# Mutations in an antibody Fv against a ribonuclease P protein

The target was the protein component of ribonuclease P, the tRNA-processing enzyme, from Ilumatobacter.

Target sequence: MIQRIHGRHAFSTLSRDGRRIRRSSLWCSWCPQPSSNATRVAYSIGRACGPAVTRNRLRRRLREIVRHLDQREPLPPGLLLIGAKPTATELTFDQLRTEIEQLLRAATSTPTST

Starting Fv: VH: QVQLQESGPGLVKPSETLSLTCTVSGFSVKNYYDHWVRQAPGKGLEWLGVITDELDTHYNTPFTSRLTISVDTSKNQFSLKLSSVTAADTAVYYCARQGLFGMDHWGQGTLVTVSS VL: EIVLTQSPDFQSVTPKEKVTITCRASQSIIINVHWYQQKPDQSPKLLIKHATRLSSGIPSRFSGSGSGTDFTLTINSLEAEDAATYYCQQDYSNPETFGQGTKLEIK

The site included helical residues such as L69, E101 and R105, the E73–P77 loop, a patch around P34, and the C-terminal stretch from T108 onward. Binder residues carry the prefix H: (heavy) or L: (light), target residues carry none, and numbering is sequential along each chain.

All structures and outcomes were predicted computationally, and none was tested in the laboratory. Each step made one mutation in the baseline, the best design so far, and only improvements were carried forward.

## Step 1: L:Y92N

The L:Y92N variant was predicted to bind about as well as the starting design, which remained the baseline. Both tyrosine and asparagine only grazed T110 and P111 from CDR-L3, suggesting that the ring contributed little.

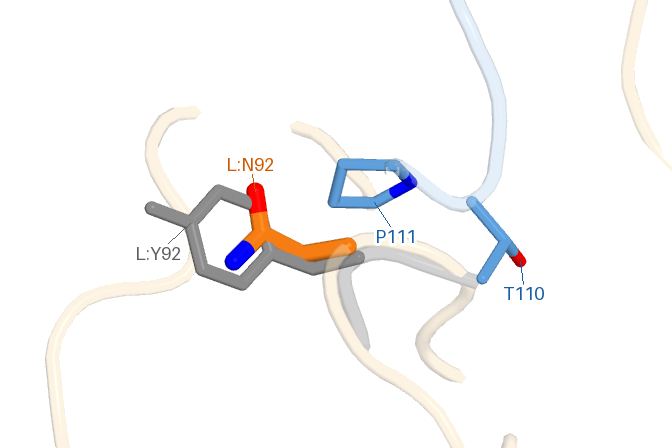
L:Y92N near T110 and P111, with the old side chain gray, the new one orange and target residues blue. Dashes in these pictures mark polar contacts in a single prediction; the text follows the consensus of the predictions, so the two can differ.

## Step 2: L:P95Q

Judged against the baseline, L:P95Q greatly diminished predicted binding. Neither residue made a lasting target contact, but neighboring L:N94 lost its packing against T110. The rigid proline may have held CDR-L3 in shape.

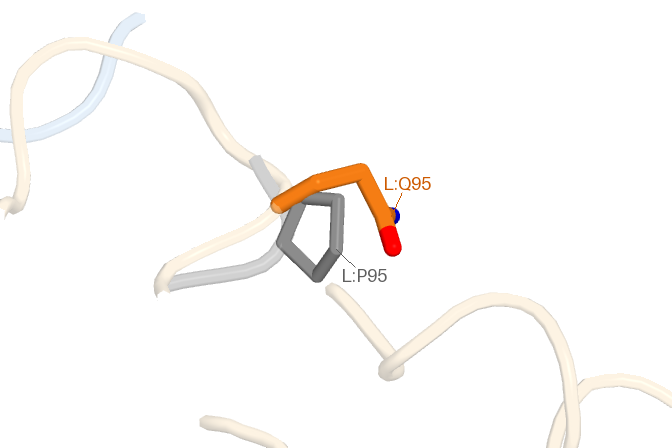
L:P95Q, with no target residue close enough to be drawn.

## Step 3: H:F101H

Carrying H:F101H, the Fv was expected to be a far weaker binder. The CDR-H3 phenylalanine had rested against L75, P76 and T108. Histidine kept P76 and hydrogen-bonded to the P74 backbone, while L:N32 lost its bond to the T108 backbone. New hydrogen bonds, here and elsewhere, apparently could not replace the nonpolar packing.

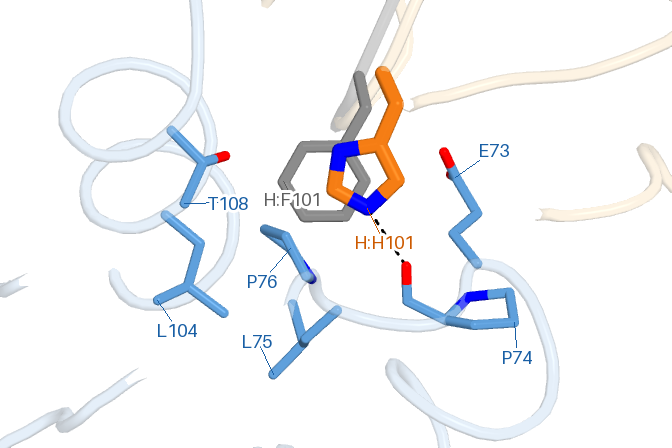
H:F101H among E73–P76, L104 and T108.

## Step 4: H:F101Y

The H:F101Y variant bound worse in the model. Tyrosine lay against E73 and P76, giving up L75 and T108, and other losses included H:L100 against L69. Its hydroxyl may have been hard to accommodate where a nonpolar ring had fitted.

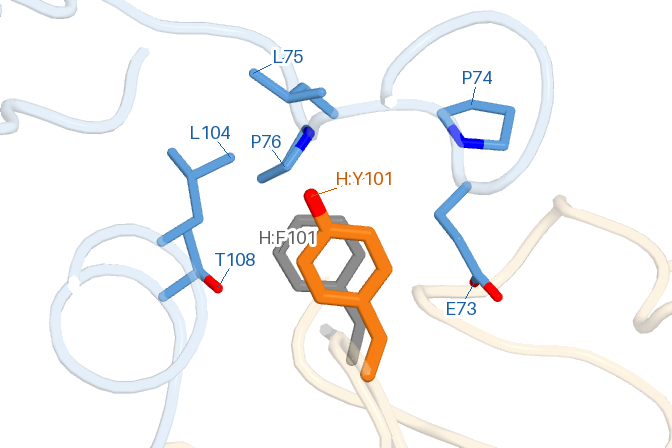
H:F101Y among E73–P76, L104 and T108.

## Step 5: L:D91Q

Relative to the baseline, L:D91Q improved predicted binding and was carried forward. Glutamine kept the backbone-to-backbone hydrogen bond from CDR-L3 to T110 but dropped aspartate's other contacts with S109 and T110. Elsewhere, H:Y33 reached S109, L:I31 reached P77 and L:N94 hydrogen-bonded to T110, although L:H50 lost its bond to the T108 backbone. A neutral amide may have suited this uncharged stretch better than a carboxylate.

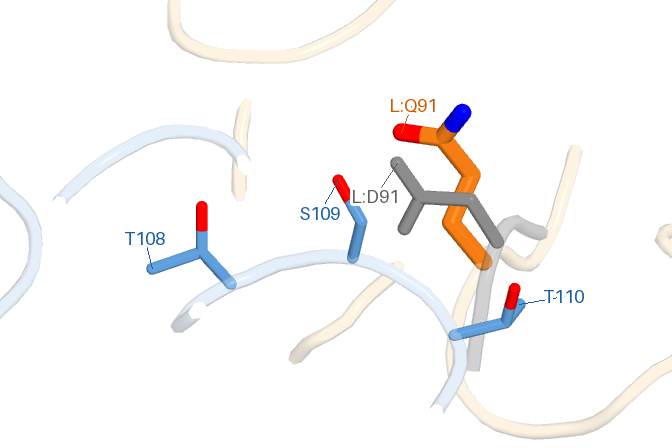
L:D91Q beside T108, S109 and T110.

## Step 6: L:N94D

With L:N94D, the Fv was predicted to be a much weaker binder than the new baseline. Asparagine had contacted T110 and hydrogen-bonded to it and to the P111 backbone, whereas aspartate scarcely reached T110. Aspartate adds a charge and lacks the amide's hydrogen-bond donor, either of which could explain the loss.

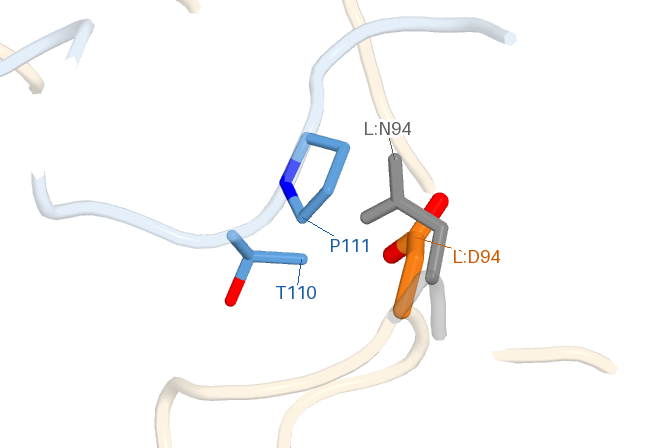
L:N94D beside T110 and P111.

## Step 7: H:H58Y

The H:H58Y variant was computed to bind far worse. Histidine in CDR-H2 had lain against T112 and S113, and tyrosine retained only T112. H:Y33 also left S109, and L:N94 lost its hydrogen bond to T110, so the larger ring may have displaced the target's tail.

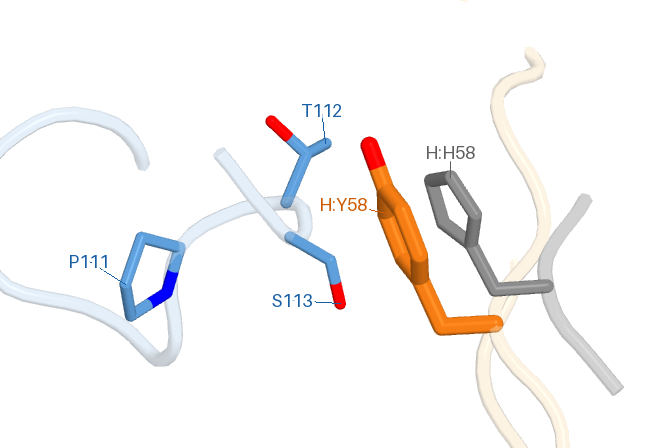
H:H58Y beside P111, T112 and S113.

## Step 8: H:F101H

Judged against the baseline containing L:D91Q, H:F101H sharply reduced predicted binding. Histidine hydrogen-bonded to T108 in place of the packing against L75, P76 and T108, and H:L100 lost contact with E101. Again, a polar bond seemed a poor substitute for hydrophobic contact.

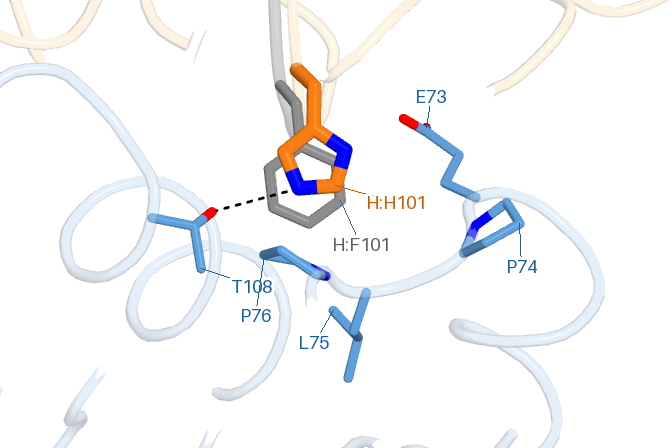
H:F101H among E73–P76 and T108.

## Step 9: L:R53W

Carrying L:R53W, the Fv was modelled as a far weaker binder. Arginine in CDR-L2 had hydrogen-bonded to the L75 backbone, whereas tryptophan leaned on P74. L:I31 lost P77, and L:N94 lost its bond to T110. The rigid indole probably could not place a donor where arginine had.

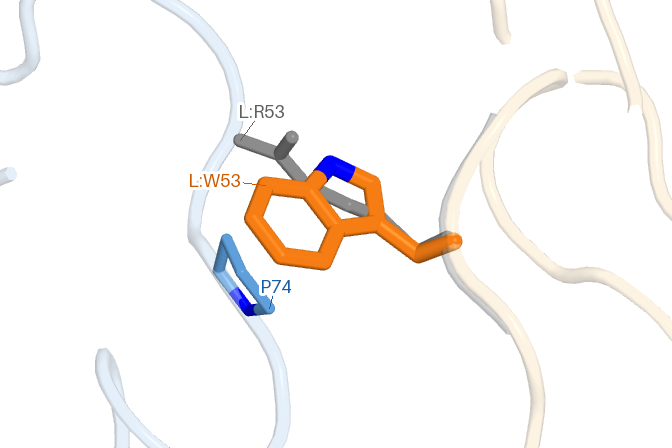
L:R53W near P74, with the old binder laid onto the new pose.

## Step 10: H:G99D

The H:G99D variant was predicted to bind much worse. Aspartate kept glycine's backbone hydrogen bond to R105 and formed salt bridges with R72 and R105, but sat near the like-charged E73. CDR-H1 lost packing against T98, R105 and A106. Repulsion and crowding within CDR-H3 may have outweighed the new ion pairs.

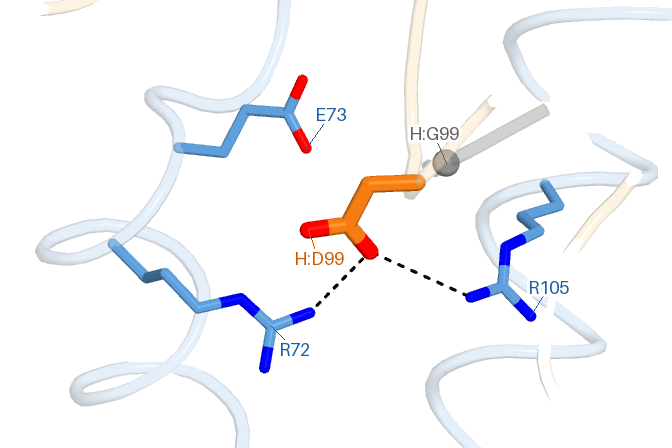
H:G99D among R72, E73 and R105.

## Step 11: H:N31S

Compared with the baseline, H:N31S made little difference to predicted binding and was not kept. Serine preserved the backbone hydrogen bond from CDR-H1 to R105 but lost asparagine's contact with T98, and H:Y33 left A106. Those contacts appeared dispensable.

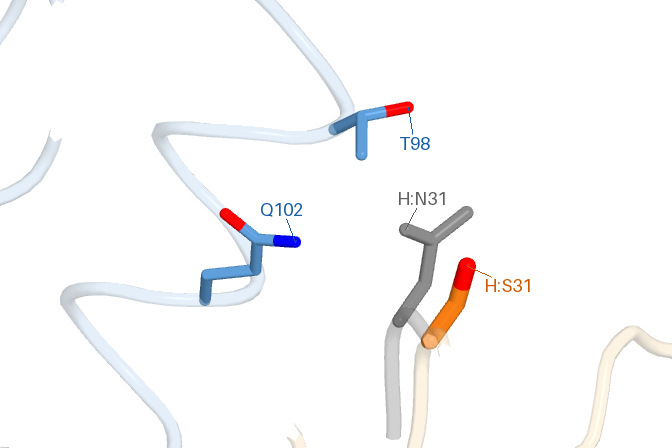
H:N31S near T98 and Q102.

## Step 12: L:R53K

With L:R53K, the Fv was expected to bind far more weakly. Lysine only brushed P74 and L75, without arginine's hydrogen bond to the L75 backbone, and L:N94 again lost its bond to T110. Together with the tryptophan result, this suggested that arginine's reach and guanidinium group mattered beyond charge or bulk.

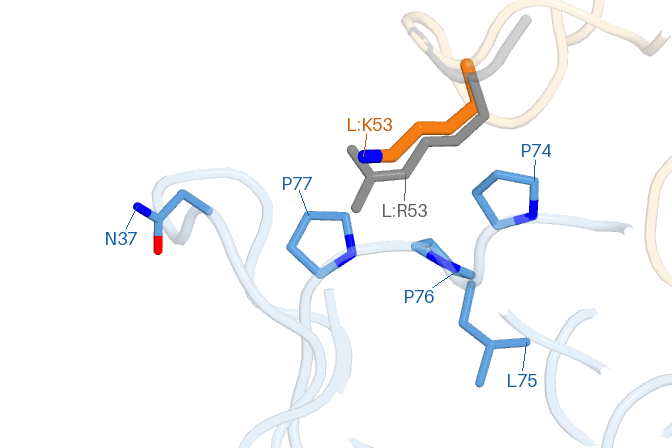
L:R53K near N37 and P74–P77.

## Step 13: H:E54R

The H:E54R variant bound better in the model and became the baseline. Like glutamate, arginine in CDR-H2 lay against R23, but it brought positive charges together, and H:D53 lost its salt bridge to R23. These local changes did not explain the gain. New light-chain contacts, L:I31 with P32, L:S67 with P34 and L:R53 with the N37 backbone, hinted at a favorable shift of the whole Fv.

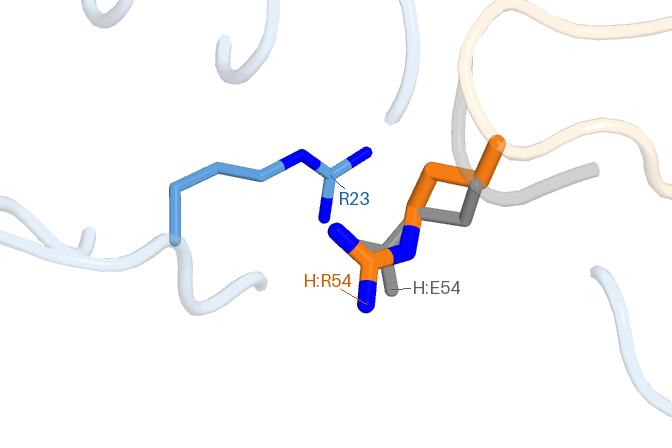
H:E54R beside R23.

## Step 14: H:F101H

Against the baseline that now included H:E54R, H:F101H greatly diminished computed binding. This time histidine retained phenylalanine's contacts with L75, P76 and T108, while hydrogen bonds around T110 rearranged. Touching the same residues was apparently insufficient, perhaps because burying a polar imidazole was costly.

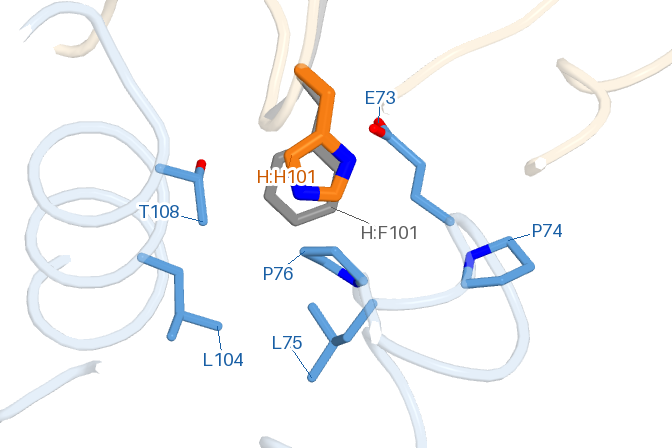
H:F101H among E73–P76, L104 and T108.

## Step 15: L:K49H

Carrying L:K49H, the Fv was predicted to be a stronger binder and became the baseline. This framework position exchanged a salt bridge with E73 for a hydrogen bond to the P74 backbone. H:F101 gained contact with E73, L:R53 reached P77, and L:H50 regained its bond to the T108 backbone. E73 also no longer sat near the acidic H:D104. A closer fit around the loop, with less repulsion, may have repaid the lost salt bridge.

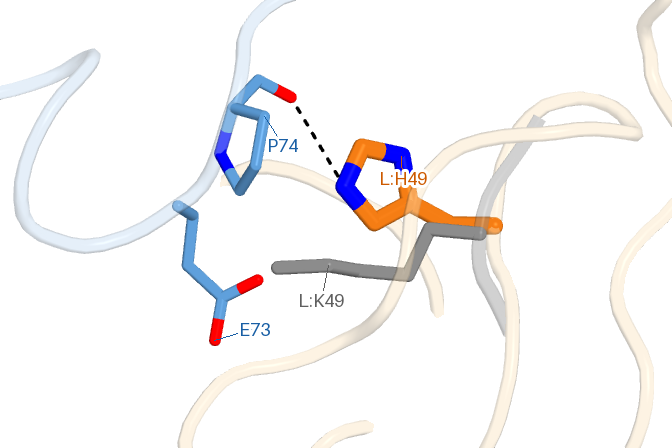
L:K49H beside E73 and P74.

## Step 16: L:E96L

The L:E96L variant was computed to bind about the same and was not kept. Both side chains made only glancing contact with T110 from CDR-L3. L:N94 lost its hydrogen bond to the P111 backbone at no evident cost.

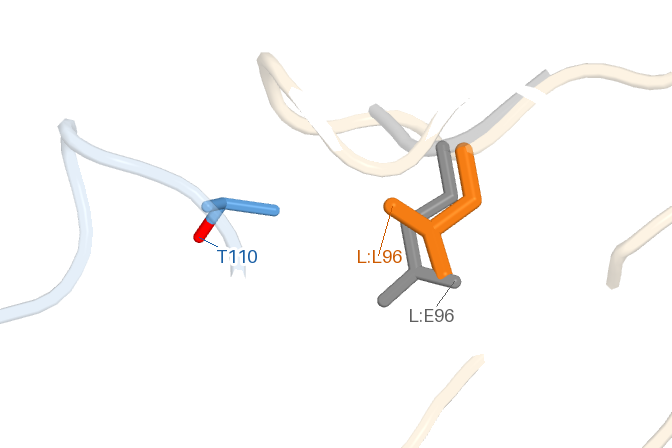
L:E96L near T110.

## Step 17: H:Q98Y

Judged against the baseline, H:Q98Y left predicted binding essentially unchanged and was not kept. Glutamine in CDR-H3 had hydrogen-bonded to S109. Tyrosine instead lay against R105 and S109 and bonded to R105 through its backbone, while H:F101 reached L104. The exchange appeared roughly even.

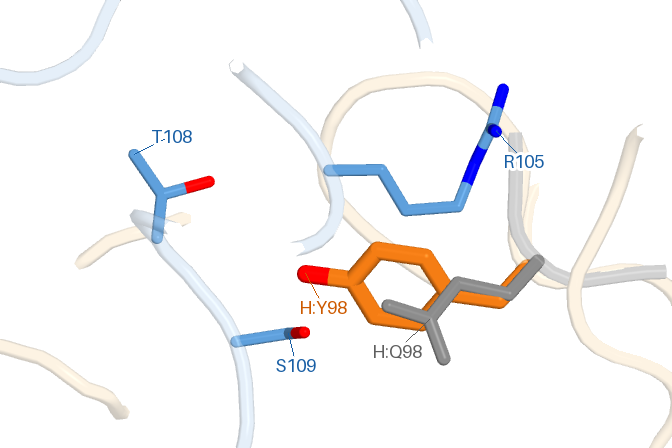
H:Q98Y among R105, T108 and S109.

## The final design

The best design combined L:D91Q, H:E54R and L:K49H. It was predicted to bind far better than the starting Fv, with a confidently modelled interface.

Final Fv: VH: QVQLQESGPGLVKPSETLSLTCTVSGFSVKNYYDHWVRQAPGKGLEWLGVITDRLDTHYNTPFTSRLTISVDTSKNQFSLKLSSVTAADTAVYYCARQGLFGMDHWGQGTLVTVSS VL: EIVLTQSPDFQSVTPKEKVTITCRASQSIIINVHWYQQKPDQSPKLLIHHATRLSSGIPSRFSGSGSGTDFTLTINSLEAEDAATYYCQQQYSNPETFGQGTKLEIK

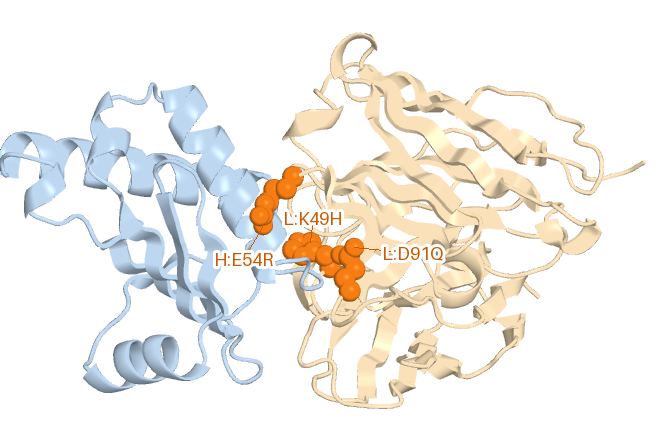
The final complex, with the target pale blue, the binder pale orange and side chains that differ from the start as orange spheres.

## What the target wanted from a binder

The predictions favored nonpolar packing and hydrogen bonds to backbone around the proline-rich E73–P77 loop. Phenylalanine suited H:101 better than more polar rings, arginine suited L:53 better than lysine or tryptophan, and histidine outperformed lysine at L:49. L:I30 and L:I31 covered P32 and P34, while H:Y32, H:Y33 and H:L100 met the helices, although these positions were never varied.

Along the target's tail, the predictions favored neutral amides at L:91 and L:94, proline at L:95 and histidine at H:58. They also preferred glycine to aspartate at H:99 beside R105 and, for unclear reasons, arginine to glutamate at H:54. Positions H:31, H:98, L:92 and L:96 tolerated the substitutions tried.

The changes to avoid, according to the models, were a polar ring at H:101, acids at L:91, L:94 or H:99, a larger ring at H:58, and loss of L:R53 or L:P95. Salt bridges were a poor guide, since predicted binding fell in a variant that added them and rose in variants that gave them up.